A helical minibinder against a stress-response A/B barrel protein

The surface covered by the binder comprised a helical stretch of the target, the neighbouring strands, and a loop bearing adjacent acidic and basic side chains. The target was a stress-response A/B barrel domain-containing protein from Caryophyllales, and the binder was a 64-residue miniprotein with three helices.

Target sequence: MSTTTIEHIVLFNIKPTATTTQLSTMLTSLNSLTTLPMVLHLSAGKLHKNRSSSFSFTHILHSRYRTKQHLADYSSHPDHLSAVRTTVLPICDDLIAVDWVAENLDGPIGVNPGSAIRVQLIKLKQDVEEEKKGEVIQVISGLKGSFSGIEQLTVGENFSPERAKGFQICSIGVFGGIHELDSLELNSEIGNKKDKVRDSIDSLVIVDYVVPLSPSNRSG

Starting binder sequence: MTDKELREEIVREYHAETGYDKRFLRYLLGLPLSRAAEGGITKREAARRYVKIMKKLLKEARKR

The binder's second helix made most of the contacts, flanked by the first and third. All structures and outcomes here came from prediction, and no affinity was measured. Each step mutated the baseline, meaning the best design up to that point, and was judged against it.

1. The first mutation put valine in place of Arg23, a second-helix residue that lay against target Leu89 and hydrogen-bonded to the backbone of Leu89 and Cys92. The variant was a far poorer predicted binder and could not be placed reliably on the target. Valine's short, nonpolar side chain cannot make those hydrogen bonds, which probably explained the loss.

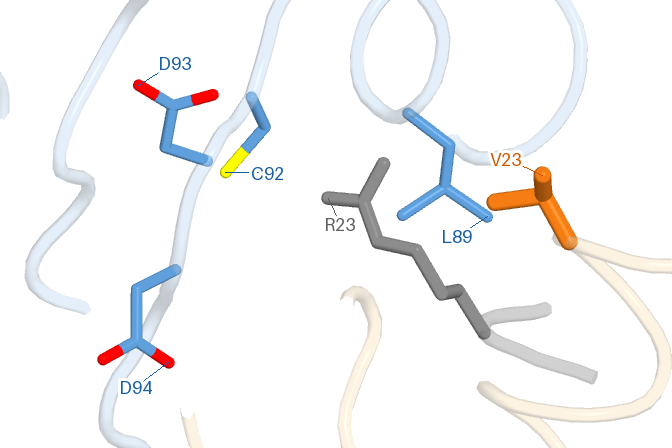
Valine (orange) in place of binder Arg23 (gray), with target Leu89, Cys92, Asp93 and Asp94 in blue. These views use one predicted model apiece and draw its polar contacts as dashes; the description keeps to bonds found in a majority of the models.

2. Tryptophan was tried in place of Tyr27, which rested against target Val84, Leu95 and Arg163 and hydrogen-bonded to that arginine through its own backbone. The mutation was expected to reduce affinity. No dependable binding geometry emerged, so contacts could not show why the larger ring fared worse in this background.

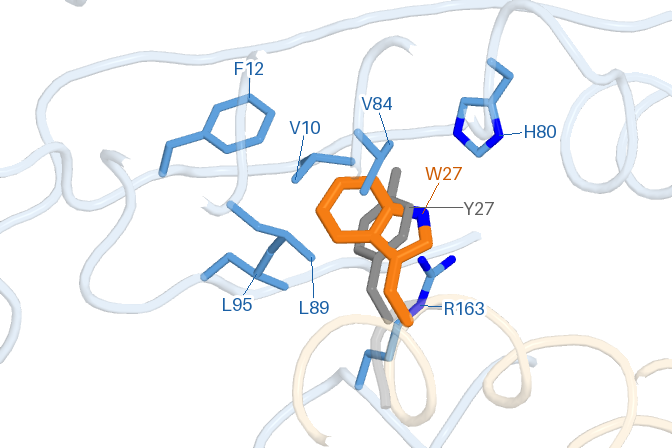
Tryptophan in place of binder Tyr27, near target Val84, Leu95 and Arg163.

3. Arginine went in place of Leu31, which touched target Leu71 and Ala72. The result was inferior by the score, and its position on the target was uncertain. A charged group was presumably ill suited to this small nonpolar patch.

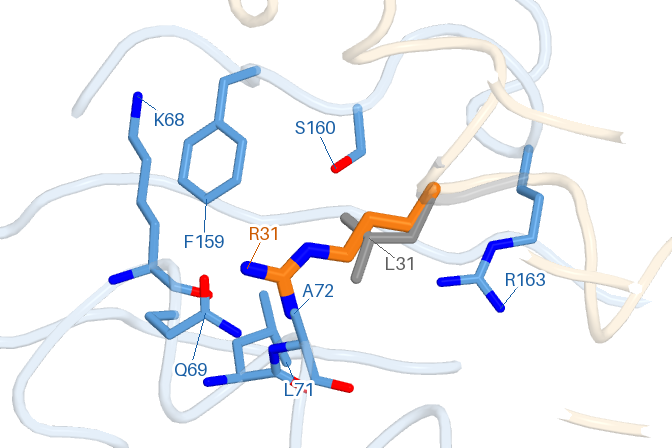
Arginine in place of binder Leu31, overlaid on the earlier pose beside target Lys68, Leu71 and Ala72.

4. This step put alanine in place of Gly30, which only grazed target Glu162 and Arg163. It gave a poorer predicted binder, with no trustworthy model of the complex. Alanine usually favors a helix, but the target loop may have left no room for its methyl group.

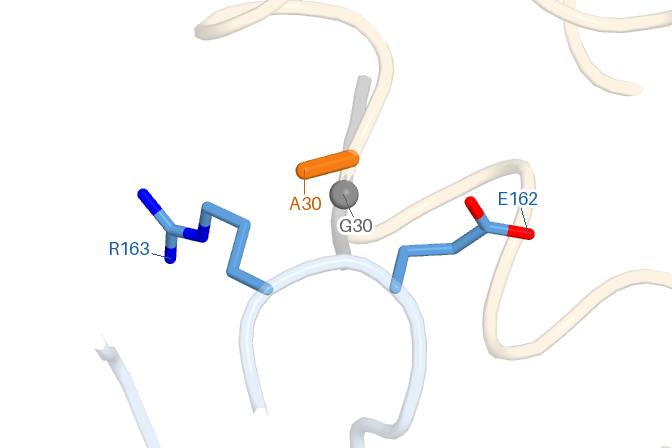
Alanine in place of binder Gly30, beside target Glu162 and Arg163.

5. Two mutations came together: tyrosine in place of Arg7 and lysine in place of Tyr27. Arg7, in the first helix, held target Glu162 by a salt bridge and a hydrogen bond to its backbone, while Tyr27 met target Val84, Leu95 and Arg163. The pair was expected to reduce affinity greatly, and the binding mode was unresolved. Losing the charge pair, the aromatic ring or both could have been responsible.

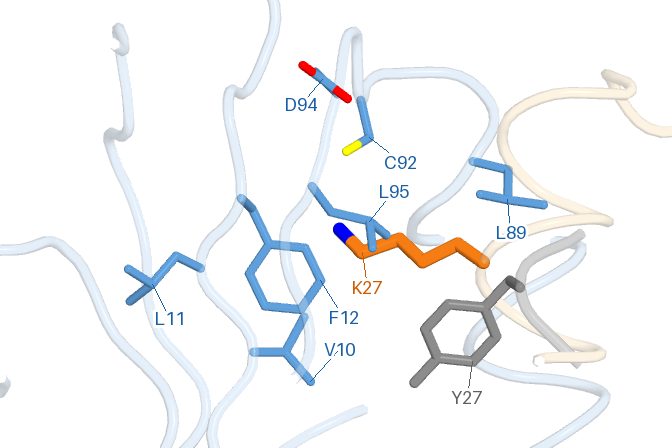
Lysine in place of binder Tyr27, superimposed on the earlier pose near target Val10, Leu89 and Leu95.

6. With the starting design still the baseline, glutamate was put in place of Leu28, a second-helix neighbour of target Leu81. This variant was a far better predicted binder and became the baseline. Glu28 also leaned on Leu81 and gained no new partner, so the contacts did not explain the improvement.

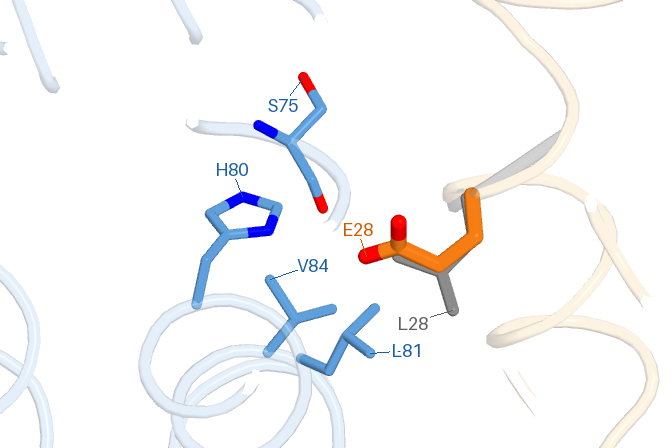
Glutamate in place of binder Leu28, with target Ser75, His80, Leu81 and Val84.

7. Proline was then tried in place of Glu28, at the same contact with target Leu81. The design was far inferior by the score and had no reliable placement. Proline lacks a backbone amide hydrogen and probably distorted the main binding helix.

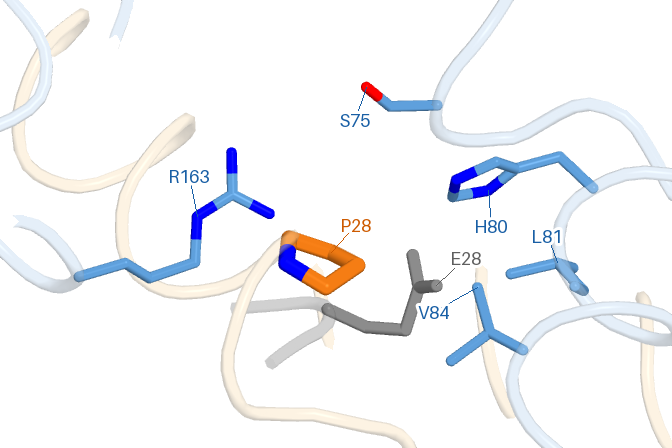
Proline in place of binder Glu28, laid over the earlier pose near target His80, Leu81 and Val84.

8. The third helix received leucine in place of Lys43, which formed a salt bridge with target Glu162, and phenylalanine in place of Leu58, which touched target Leu81. A much poorer predicted binder resulted, without a convincing bound arrangement. The lost charge and the added bulk were both plausible causes, but neither was tested alone.

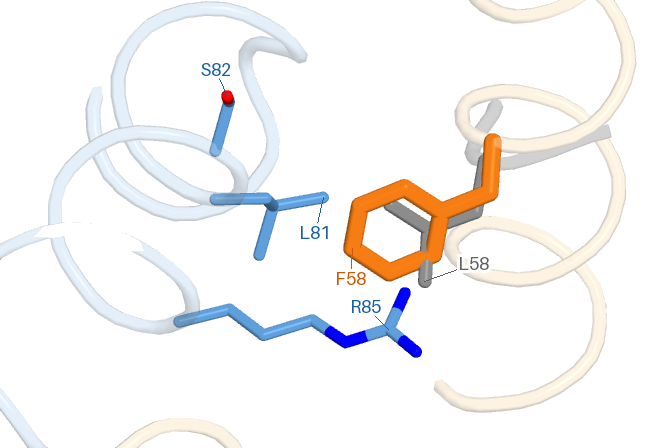
Phenylalanine in place of binder Leu58, beside target Leu81, Ser82 and Arg85.

9. Alanine went in place of Lys63, which lay near the binder's C terminus and made no lasting contact with the target. Predicted binding was essentially unchanged, and the mutation was not kept. The alanine likewise found no partner, consistent with a position outside the interface.

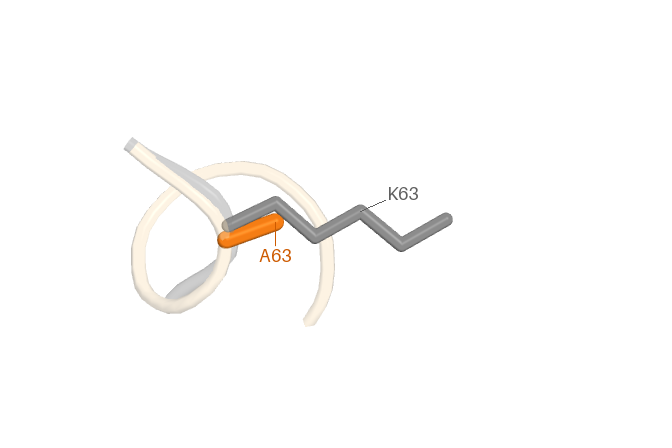
Alanine in place of binder Lys63, with no target residue near enough to be drawn.

10. Histidine in place of Gly39 was combined with aspartate in place of Arg62. Gly39, in the second helix, had no persistent target contact, whereas Arg62, in the third, sat near the like charge of target Arg85. The combination was expected to enhance affinity, and both mutations were carried forward. Asp62 formed a salt bridge with Arg85, binder Arg64 gained one with target Asp79, and His39 remained unengaged. Turning repulsion into attraction was a likely reason, although a contribution from histidine could not be excluded.

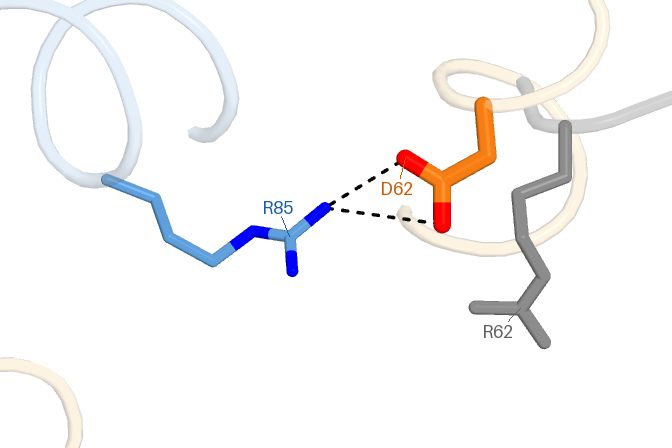
Aspartate in place of binder Arg62, with target Arg85.

11. Arginine was put in place of Asp3, a first-helix residue that just brushed target Glu162. The variant was about level by the score, and the baseline stood. Arg3 lay against Glu162, but packing was lost between binder Arg23 and target Leu89 and between binder Leu57 and target Leu81, perhaps offsetting any gain.

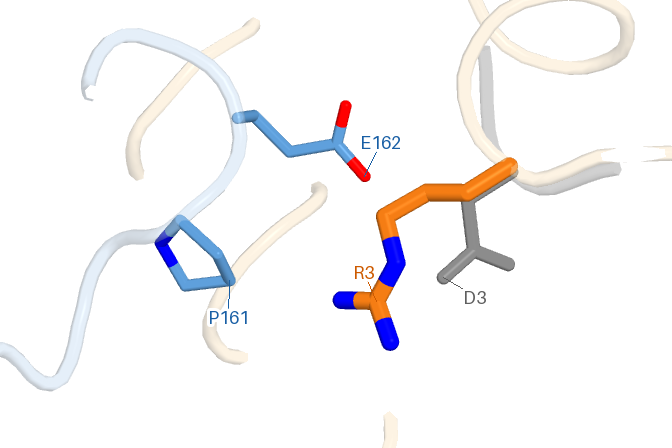
Arginine in place of binder Asp3, near target Pro161 and Glu162.

12. Proline in place of Asp3 altered the same glancing contact with target Glu162. Expected affinity hardly moved, and aspartate was retained. The contact stayed marginal, and proline was probably tolerated because a helix's first turn does not need its amide hydrogens for helical bonding.

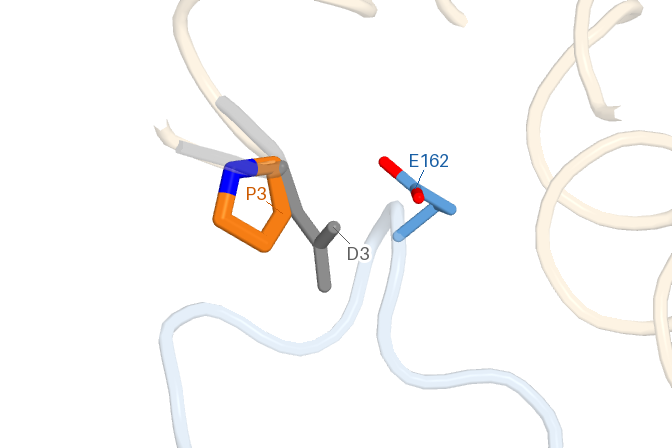
Proline in place of binder Asp3, near target Glu162.

13. Alanine was introduced in place of Leu57, which reached from the third helix to target Ser76, Pro78 and Leu81. The design was superior by the score and became the baseline. Ala57 touched only Pro78, while binder Phe24 gained contact with target Leu81 and binder Leu31 lost contact with target Ala72. The smaller side chain may have let the helices settle more comfortably on the target.

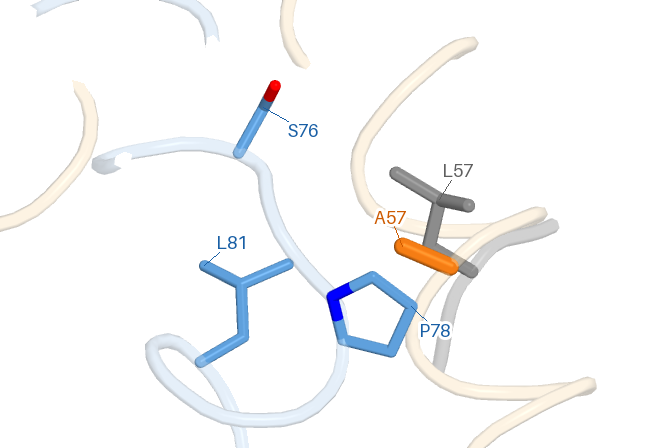
Alanine in place of binder Leu57, with target Ser76, Pro78 and Leu81.

14. Isoleucine went in place of Glu28, which still rested on target Leu81. It made a comparable predicted binder and was not adopted. Ile28 kept that contact, and binder Tyr50 gained a hydrogen bond to target Ser75. A negative charge at position 28 thus appeared unnecessary in this background.

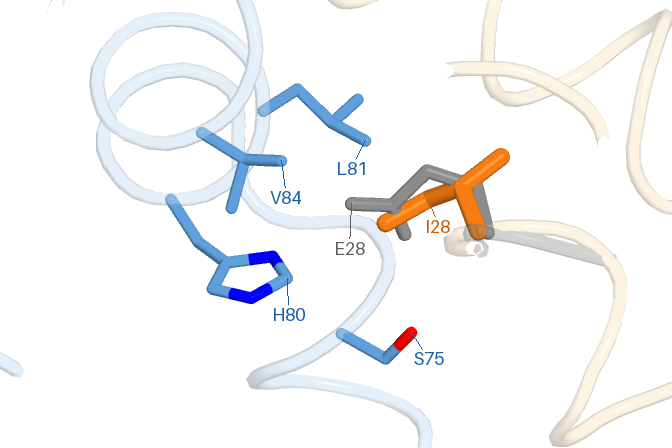
Isoleucine in place of binder Glu28, with target Ser75, His80, Leu81 and Val84.

15. Lysine in place of Glu28 reversed the charge of the side chain touching target Leu81. Predicted affinity stayed about the same, so glutamate remained. Lys28 preserved the contact and hydrogen-bonded to target Ser75 and His80. However, it approached the like charge of target Arg163, as binder Asp3 did that of target Glu162, and these repulsions may have cancelled the benefit.

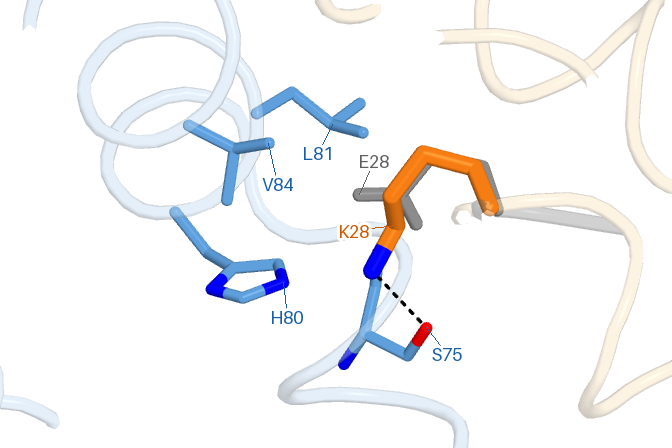
Lysine in place of binder Glu28, with target Ser75, His80, Leu81 and Val84.

16. Tryptophan was put in place of both Tyr20, a loop residue lying against target Arg85, and Glu28, beside target Leu81. The variant was far inferior by the score. Trp20 made no sustained target contact, while Trp28 still touched Leu81. Binder Met54 lost its contact with Leu81, and the hydrogen bond from binder Tyr50 moved from the backbone of target Ser75 to its side chain. Either large ring might have disturbed the fit.

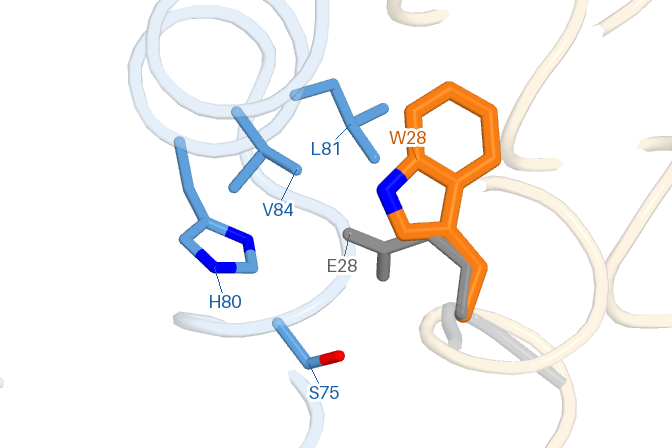
Tryptophan in place of binder Glu28, with target Ser75, His80, Leu81 and Val84.

17. Tryptophan in place of Tyr27 was tried again on the current baseline, where tyrosine still met target Val84, Leu95 and Arg163. This time expected affinity was little changed, and the baseline was kept. Trp27 retained Leu95 and Arg163, including the backbone hydrogen bond, and exchanged Val84 for target Val10, Ile96 and Ala97. The contrast with step 2 suggested that tolerance of the larger ring depended on the rest of the binder.

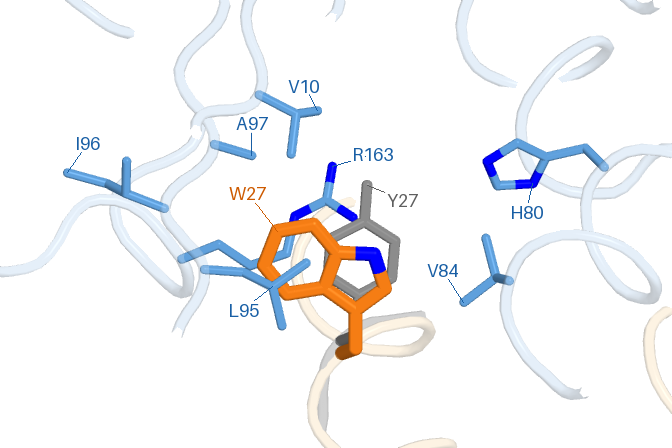
Tryptophan in place of binder Tyr27, with target Val10, Val84, Leu95, Ile96, Ala97 and Arg163.

The best design overall was that of step 13, which carried Glu28, His39, Ala57 and Asp62. It was a far better predicted binder than the start, with a confidently modelled interface. The salt bridge from binder Arg64 to target Asp79 persisted in that model, but the one from binder Asp62 to target Arg85 was not evident.

Final binder sequence: MTDKELREEIVREYHAETGYDKRFLRYELGLPLSRAAEHGITKREAARRYVKIMKKALKEADKR

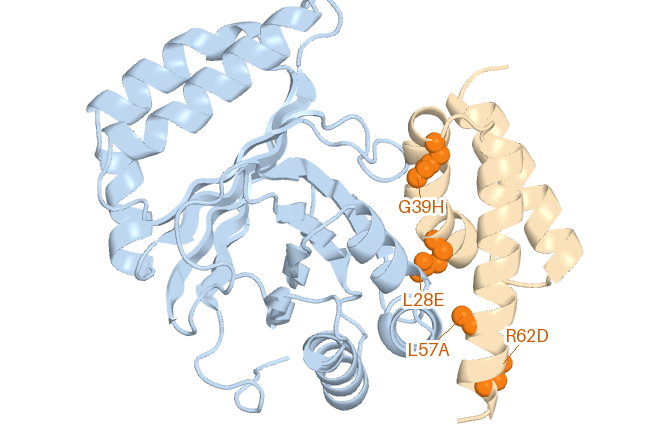
The final complex, with the target pale blue, the binder pale orange and side chains that differ from the start as orange spheres.

For this target, the predictions favored an intact second helix with arginine at binder position 23 to bond to the target backbone. Aromatic residues at 24 and 27 covered the nonpolar surface around target Leu81, Val84 and Leu95, although position 24 was never varied. Glycine was preferred to alanine at 30, and leucine to arginine at 31. At 28, glutamate was far ahead of leucine, with isoleucine and lysine later matching it, and at 57 alanine was preferred to leucine.

Around this core, the favored design offered complementary charges: binder Arg7 and Lys43 for target Glu162, binder Glu38 for target Lys68, and binder Arg64 for target Asp79. None of these was tested singly, nor was the favored pairing of His39 with Asp62. Binder positions 3 and 63 were indifferent to the mutations tried. The predictions argued most strongly against valine at 23, proline at 28, tryptophans at both 20 and 28, and the double mutations that removed a positive partner of target Glu162.